Engineer: The target is an esterase from Paenibacillaceae: MSNSFEELAEQAQATFWGYVGFELEQLSEASATISLQLQPHHLNLLGIVHGGVFMTMLDNAMGLVIMHDPTLRAVTATMNTYFLTNISKGTIYCKAELLHRTKRTITMTASIYDDSNERLAYASGSYRLLT

The starting binder is an antibody Fv: VH: QVQLVQSGAEVKKPGSSVKVSCKASGGSLSLVIISWVRQAPGQGLEWMGGILSTFGVINYAQKFQGRVTITADESTSTAYMELSSLRSEDTAVYYCARQLFRFGTITAMDIWGQGTMVTVSS VL: DIQMTQSPSTLSASVGDRVTITCRASQSIDDKLAWYQQKPGKAPKLLIYKASKLASGVPSRFSGSGSGTEFTLTISSLQPDDFATYYCQQYKKSPYTFGGGTKVEIK

Structure prediction before any mutation:
């Protein structure tokens, strides 16, 4: 195991999060923002951002809001994604917000924007609390 | 809102030890580095060390290695810094500060405690 | 350890002035640089992170730029509330070292 914060950070970056290249921009108990500098490997055969990249980004941003409370354990129950506008380069930002919480579920929303604050994708998600 | 609330001011004799507490009110120590920073009167800021208790990782600045002990109790959301073999040069305000640890990203110190004045005098 | 050299150490300015403070790292820290404001008797307050991002609630007259080894904090039009000491800090690699500070004083 690592003996430094940086070694542990490198091990954590060797996950899907790090492989895609996400960065954390803002986190609070009710919201999160992450970013991605688009690279050629994020694109599909048509040269626009792969829908799976959008879906992963939306899911990770919503998950960060849940993880802000480290006593919670949750799994994704459903996620409905709407792909609104294509993009091929630049930086994209995903903003997730807590919409509603019960004893057993958390309902989240998230949207992806470009540098001009134009909405590219949207999702609603439902997460089931395990604890 | 998360706040870092530190223990009160202390006056100590040379050769003794001081233990300063830092409680994360309204939050937890999970996936958080609690760093300790001191400031002698009229001087700049000096990082002493920090703890990421979720993974049991502690880092110390070399200058303080052997004299500082940093610990945490996740059940009370409280971190501690103990400095031993105190000298007059250790007279300073001691701050704790939060850095988030998320997916291998370590953030800047976004929340600071109010500071704890430690005065070492004979 | 990564040394942070901050200049100037003291700066005299008037309300409305454009103020520029520089910070140099002894090796590349990418964009892992923060700026803090500290007033006497108070804890430091985060102003800028990732070299150029404003922390929540920080006025837009504060801006940061730079990457690698050279960084700048700019206050576009100094206000009475801005007379304070400013510190840069790298958080690329522990120990998370600070610059020596810049005291901004009334001219």
């Amino acid at each position: 195991m690592s003996n430094s914060f940086e070694e542990l950070a490198e091990q954590a970056q060797a996950t899907f999060w790090g492989y895609v290249g996400f960065e954390l921009e803002q986190l609070s108990e009710a919201s999160a923002t992450i970013s991605l500098q688009l690279q050629p490997h994020h694109l599909n055969l048509l040269g626009i951002v792969h829908g799976g990249v959008f879906m992963t980004m939306l899911d990770n941003a919503m998950g960060l809001v849940i993880m802000h409370d480290p006593t919670l354990r949750a799994v994704t129950a459903t996620m409905n994604t709407y792909f609104l506008t294509n993009i091929s380069k630049g930086t994209i930002y995903c903003k997730a917000e807590l919409l509603h919480r019960t004893k057993r579920t958390i309902t989240m929303t998230a949207s992806i924007y470009d540098d001009s604050n134009e909405r590219l994708a949207y999702a609603s998600g439902s997460y089931r609390l395990l604890t | 809102q998360v706040q870092l609330v530190q223990s009160g001011a202390e006056v100590k004799k040379p050769g003794s030890s001081v233990k300063v507490s830092c409680k994360a009110s309204g939050g937890s120590l999970s996936l958080v580095i609690i760093s300790w920073v001191r400031q002698a009167p009229g001087q700049g800021l000096e990082w002493m060390g920090g703890i990421l208790s979720t993974f049991g990782v502690i880092n110390y600045a070399q200058k303080f290695q052997g004299r500082v002990t940093i610990t945490a109790d996740e059940s009370t959301s409280t971190a501690y810094m103990e400095l031993s073999s105190l000298r007059s040069e250790d007279t300073a305000v001691y701050y704790c500060a939060r850095q988030l640890f998320r997916f291998g990203t370590i953030t800047a110190m976004d929340i600071w405690g109010q500071g704890t004045m430690v005065t070492v005098s004979s | 350890d990564i040394q942070m050299t901050q200049s100037p150490s003291t700066l005299s300015a008037s309300v409305g002035d454009r103020v520029t403070i520089t910070c140099r790292a002894s090796q590349s820290i990418d964009d892992k640089l923060a700026w803090y404001q500290q007033k006497p008797g108070k804890a430091p307050k985060l102003l800028i992170y990732k070299a150029s991002k404003l922390a929540s609630g920080v006025p837009s007259r504060f801006s940061g730029s730079g990457s690698g080894t050279e960084f700048t904090l700019t206050i576009s039009s100094l206000q009475p509330d801005d007379f304070a000491t400013y510190y840069c800090q790298q958080y690329k690699k522990s120990p998370y070292t600070f610059g020596g500070g810049t005291k901004v004083e009334i001219k």

Where do they meet?

Analyst: Heavy CDR2 and CDR3 and light CDR3 surround the target helix carrying Phe5, Glu6 and Leu8. Heavy CDR3 also reaches Trp17, Leu64 and Met67, while light CDR2 faces Glu23 and Glu25 on a strand. Numbering is sequential along each chain, and residues not marked heavy or light are the target's. Every structure and binding outcome here is computed, not measured.

Engineer: True or false: light p.Lys53Thr changes binding very little.

Analyst: False; predicted binding improves. The CDR2 lysine only grazes the target, whereas threonine rests against Gln26, as light Tyr49 now does. Heavy Arg102 also trades contact with Leu24 and Leu27 for a hydrogen bond to Met67's backbone. The shorter side chain may fit the strand better. This becomes the baseline.

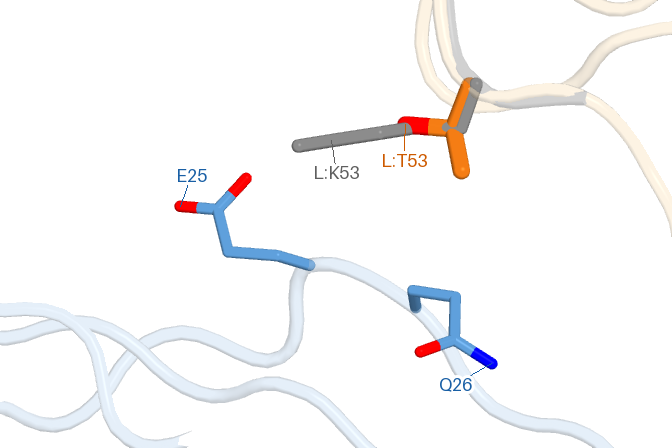
Light p.Lys53Thr near Glu25 and Gln26, with the old side chain gray, the new orange and target residues blue. These views use one predicted model apiece and draw its polar contacts as dashes; the text follows the consensus of the predictions, so the two can differ.

Engineer: What is the consequence of light p.Ser94Thr?

Analyst: None, as modelled. Threonine preserves serine's hydrogen bonds to Glu6 and adds contact with Phe5 and Glu6, but light Tyr96 loses its bond to Glu6. The baseline stays.

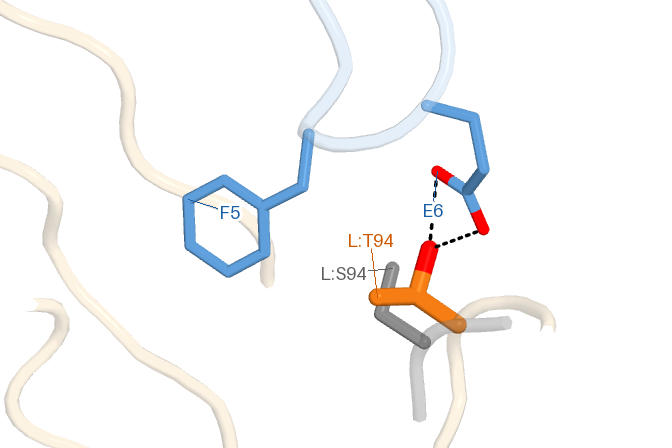
Light p.Ser94Thr beside Phe5 and Glu6.

Engineer: What do heavy p.Leu52Phe, heavy p.Gly104Leu and light p.Ser94Asn together do to affinity?

Analyst: They lower it sharply in the prediction. The original residues lie against Phe5 and Leu8, near Ala12, and against Glu6, respectively. The variant has no reliable pose, so crowding is only a guess. We keep the baseline.

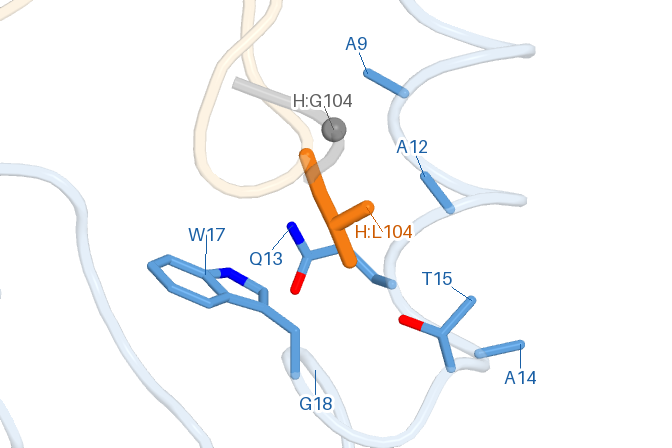
Heavy p.Gly104Leu overlaid on the earlier pose, near Ala9, Ala12, Gln13 and Trp17.

Engineer: Is heavy p.Gly104Leu alone likely to strengthen binding?

Analyst: No, it probably weakens it greatly. Glycine skims Ala9, Ala12 and Gln13. Leucine reaches Ala12 and Trp17, but the pose shifts, separating heavy Leu52 from Leu8 and heavy Arg102 from Leu64 and Met67. There seems to be little room beside this helix.

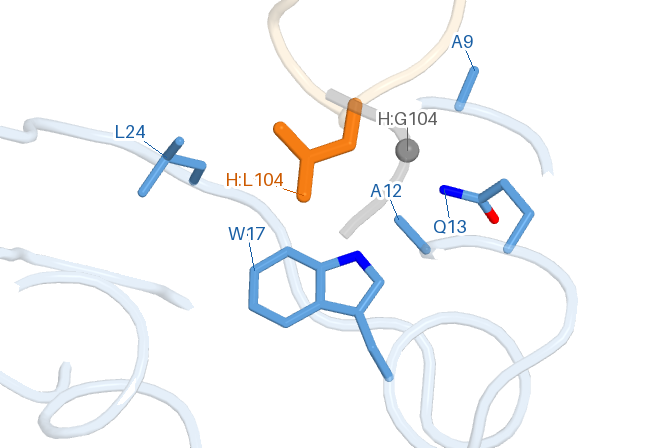
Heavy p.Gly104Leu with Ala9, Ala12, Gln13 and Trp17.

Engineer: With heavy p.Phe103Leu and light p.Ser94Thr, would binding get stronger?

Analyst: No, it is predicted to weaken. Leucine retains Trp17 and Leu64 but misses Met67, which the ring reaches, and heavy Arg102 leaves Leu64. Threonine again holds Glu6 and touches Phe5. Neither is carried forward.

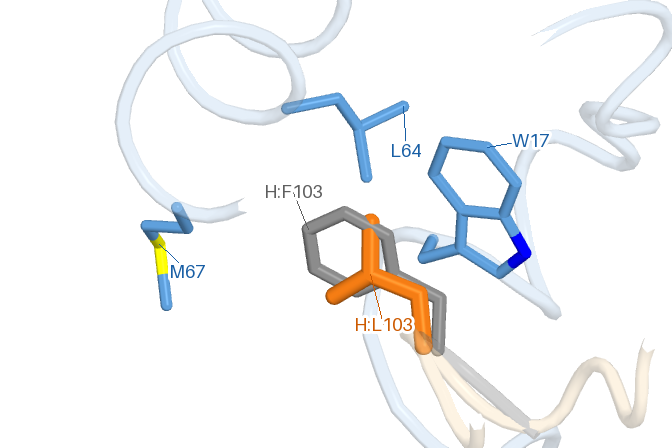
Heavy p.Phe103Leu among Trp17, Leu64 and Met67.

Engineer: Is heavy p.Phe103Leu by itself neutral?

Analyst: No, it is computed to be detrimental, so this mutation suffices to explain the previous decline. The same contacts disappear, despite an added backbone hydrogen bond to Trp17. A broad aromatic ring probably fills this hydrophobic patch better.

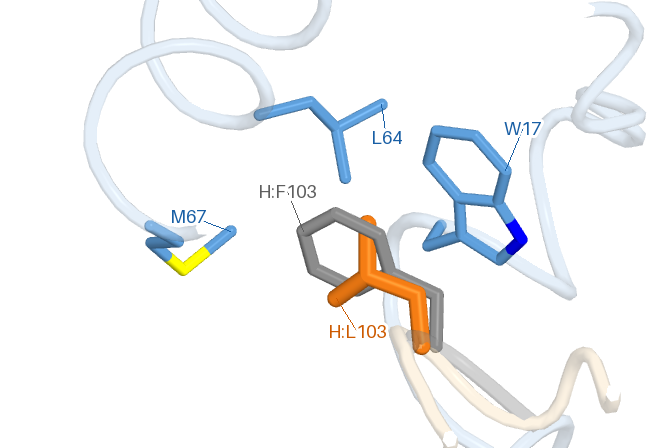
Heavy p.Phe103Leu alone, with Trp17, Leu64 and Met67.

Engineer: True or false: heavy p.Arg102Lys makes little difference.

Analyst: False; modelled binding deteriorates. Arginine touches Leu64 and bonds to Met67's backbone, while lysine merely brushes Glu23. The pose moves, and heavy Phe103 loses its backbone bond to Gln13. Keeping the positive charge is apparently not enough.

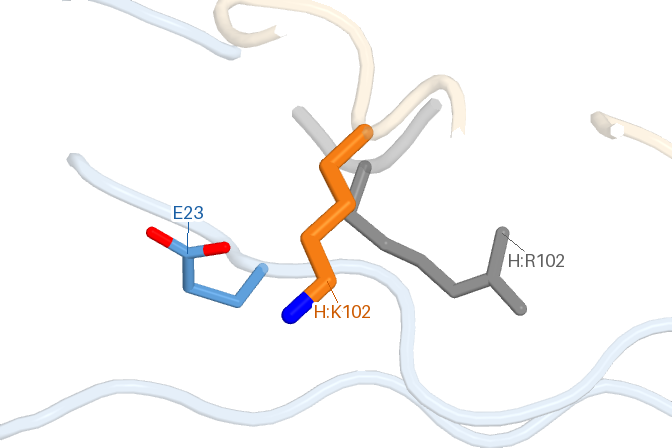
Heavy p.Arg102Lys near Glu23, with the old binder overlaid on the new pose.

Engineer: A verdict on heavy p.Ile106Gly?

Analyst: Decline, by prediction. Isoleucine lies against Phe5; glycine makes no lasting contact. The binder shifts, bringing heavy CDR1 to His68 while heavy Arg102 and heavy Phe103 lose Met67. The isoleucine may both cover Phe5 and brace CDR3.

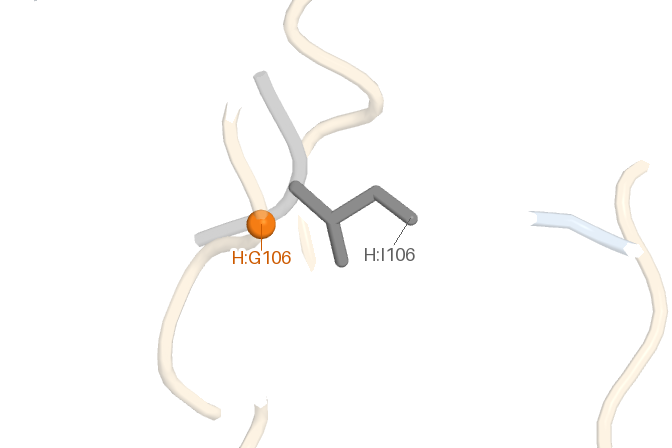
Heavy p.Ile106Gly, with the old binder overlaid on the new pose and no target residue close enough to draw.

Engineer: What do heavy p.Leu52Ile, p.Phe101His and p.Phe103Met do to affinity?

Analyst: Predicted affinity falls steeply. Isoleucine keeps Phe5 but loses Leu8. Histidine still meets Leu8 and Ala9, though with a more polar ring. Methionine keeps Trp17 but gives up Leu64 and Met67. Thinner hydrophobic coverage is a plausible cause, but no single mutation can be blamed.

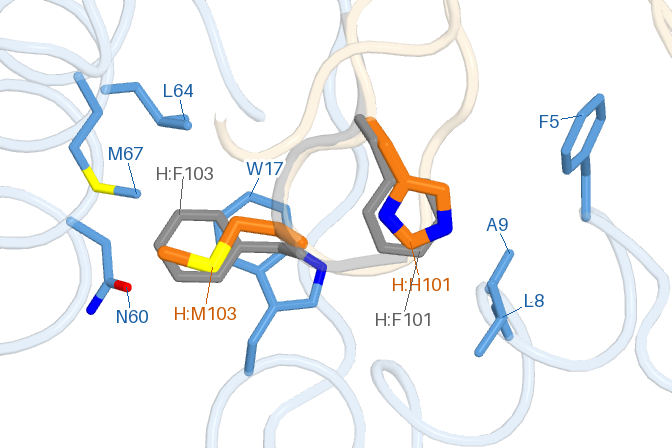
Heavy p.Phe103Met and p.Phe101His with Leu8, Ala9, Trp17, Leu64 and Met67.

Engineer: Are heavy p.Arg102Leu and light p.Ser56Asp likely to strengthen binding?

Analyst: Yes, that is the prediction. Leucine replaces arginine's backbone bond with nonpolar contact to Met67 and keeps Leu64, a sensible match for these greasy residues. Aspartate settles against Ser28, which serine scarcely reaches. Their shares cannot be separated, and both join the baseline.

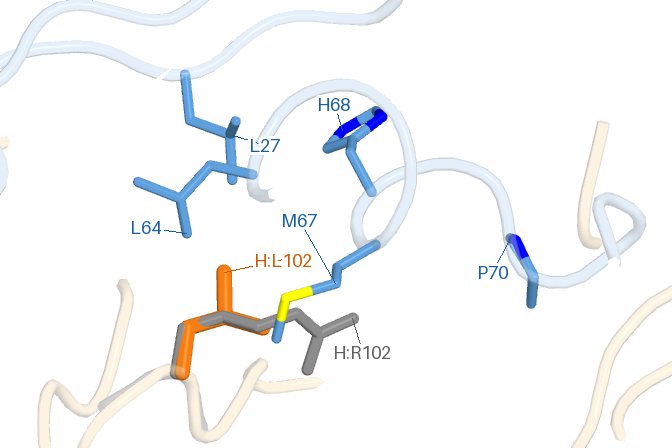
Heavy p.Arg102Leu near Leu27, Leu64, Met67 and His68.

Engineer: With heavy p.Phe103Leu, light p.Thr53Lys and light p.Asp56Ser, would binding get stronger?

Analyst: No, it is expected to weaken greatly. Leucine keeps the ring's main contacts this time. Lysine swaps Gln26 for a salt bridge with Glu25, serine lets go of Ser28, and light Tyr49 loses its bond to Leu27's backbone. The new salt bridge does not rescue the combination, so the baseline stands.

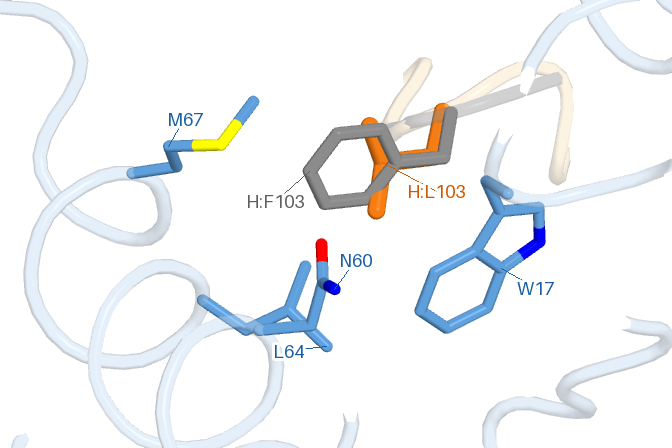
Heavy p.Phe103Leu with Trp17, Asn60, Leu64 and Met67.

Engineer: Is light p.Ser94Thr neutral on this baseline?

Analyst: Yes, neutral in the model. The hydrogen bonds to Glu6 persist, and the extra contact with Phe5 and Glu6 brings no clear benefit. The shared hydroxyl may be what counts. Serine stays.

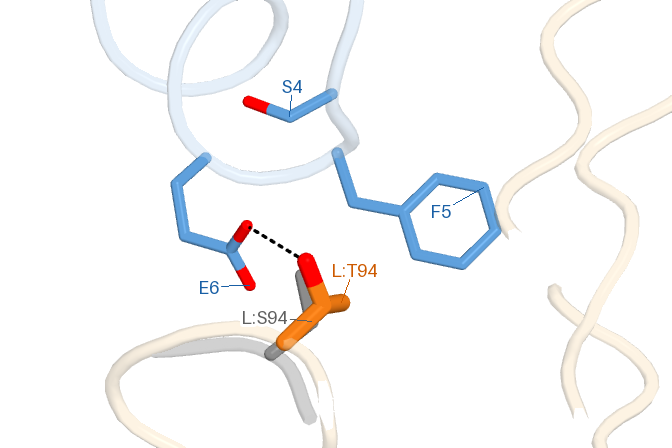
Light p.Ser94Thr beside Ser4, Phe5 and Glu6.

Engineer: True or false: heavy p.Thr105Ala barely changes binding.

Analyst: False; computed binding worsens. Threonine leans on Leu24, while alanine seems too short to stay in touch. Light Asp31 also ends up near Glu25, where like charges could repel.

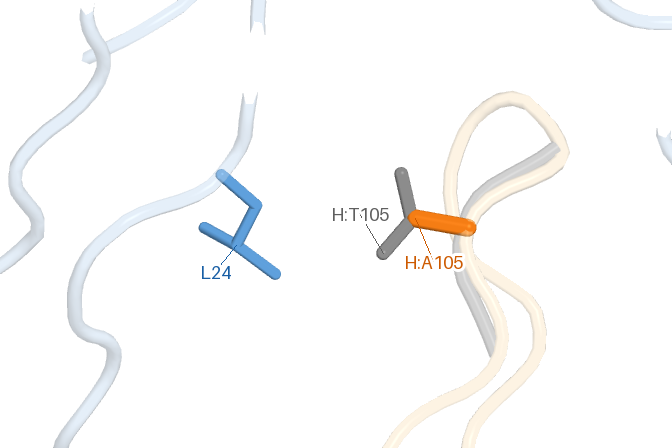
Heavy p.Thr105Ala next to Leu24.

Engineer: A verdict on heavy p.Ile51Phe, heavy p.Gly104Tyr and light p.Ser94Asn together?

Analyst: Decline, as predicted. Heavy position 51 hardly meets Phe5 either way, and asparagine maintains the Glu6 bonds. Tyrosine presses against Leu8, Ala9 and Ala12, but heavy Leu52 loses Leu8 and heavy Phe103 loses its Gln13 bond. That fits crowding where glycine was, without isolating it.

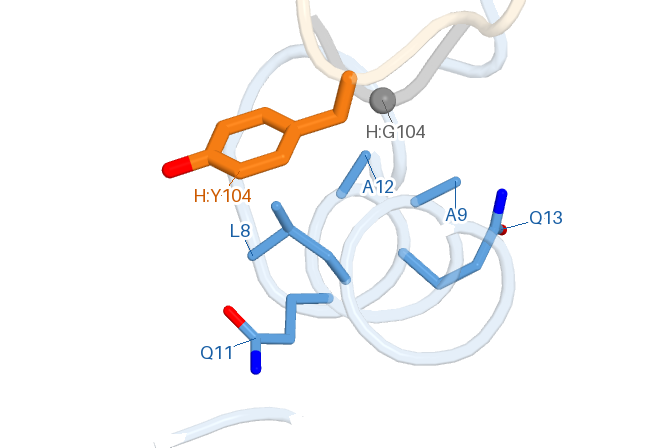
Heavy p.Gly104Tyr against Leu8, Ala9 and Ala12.

Engineer: What do heavy p.Gly26Phe, heavy p.Leu100Gln and light p.Lys32Arg do to affinity?

Analyst: They raise predicted affinity. Each replaces a residue that only grazes the target. Phenylalanine lies against Pro70, glutamine hydrogen-bonds to His68's backbone and side chain, and arginine forms a salt bridge with Glu23. Each suits its partner chemically, but the credit belongs to the set, which becomes the baseline.

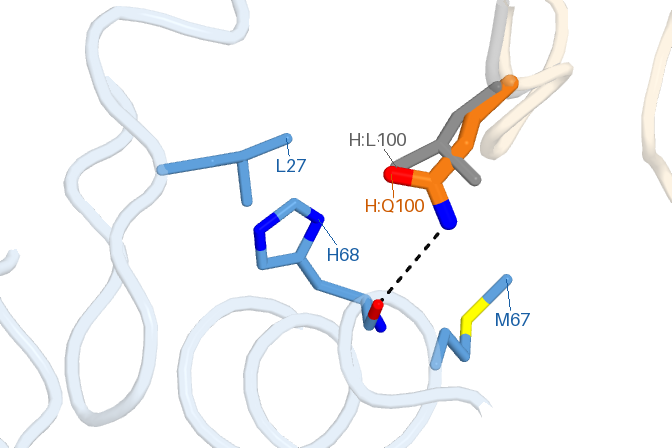
Heavy p.Leu100Gln near Leu27, Met67 and His68.

Engineer: Are heavy p.Phe103Tyr and light p.Tyr96Ala likely to strengthen binding?

Analyst: No, they are probably neutral. Tyrosine keeps the ring contacts with Trp17, Asn60, Leu64 and Met67, though the Gln13 backbone bond goes. Alanine gives up Phe5 and the hydrogen bond to Glu6. The contacts don't explain why these losses cost so little. The baseline is unchanged.

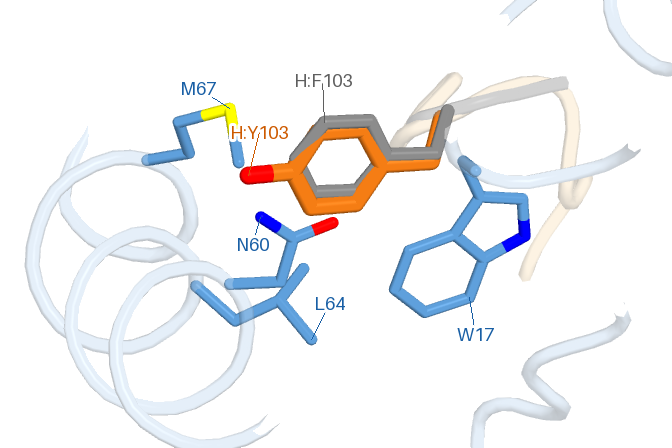
Heavy p.Phe103Tyr among Trp17, Asn60, Leu64 and Met67.

Engineer: Which design is best overall?

Analyst: The one with heavy p.Gly26Phe, p.Leu100Gln and p.Arg102Leu, plus light p.Lys32Arg, p.Lys53Thr and p.Ser56Asp. It is predicted to bind far better than the start, with a confidently modelled interface: VH: QVQLVQSGAEVKKPGSSVKVSCKASFGSLSLVIISWVRQAPGQGLEWMGGILSTFGVINYAQKFQGRVTITADESTSTAYMELSSLRSEDTAVYYCARQQFLFGTITAMDIWGQGTMVTVSS VL: DIQMTQSPSTLSASVGDRVTITCRASQSIDDRLAWYQQKPGKAPKLLIYKASTLADGVPSRFSGSGSGTEFTLTISSLQPDDFATYYCQQYKKSPYTFGGGTKVEIK

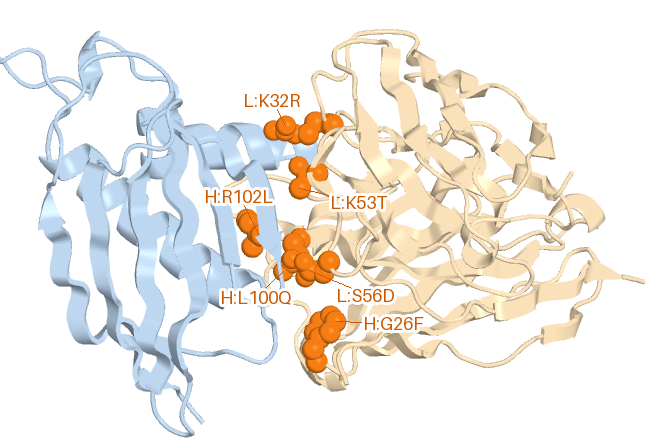
The final complex, target pale blue and binder pale orange, with side chains that differ from the start as orange spheres.

Engineer: What does this target want from a binder?

Analyst: The predictions favor a hydrophobic core: heavy Leu52, Phe101 and Ile106 around Phe5 and Leu8, and an aromatic ring at heavy 103 against Trp17, Leu64 and Met67. They also favor heavy Thr105 against Leu24, light Thr53 against Gln26, and serine or threonine at light 94 for Glu6.

Supported only in combination are leucine at heavy 102 with aspartate at light 56, and an aromatic at heavy 26 with glutamine at heavy 100 and arginine at light 32.

The predictions argue against bulk at heavy 104, lysine at heavy 102, leucine at heavy 103, and trimming heavy 105 or 106. An added contact is a poor bargain when it displaces the core.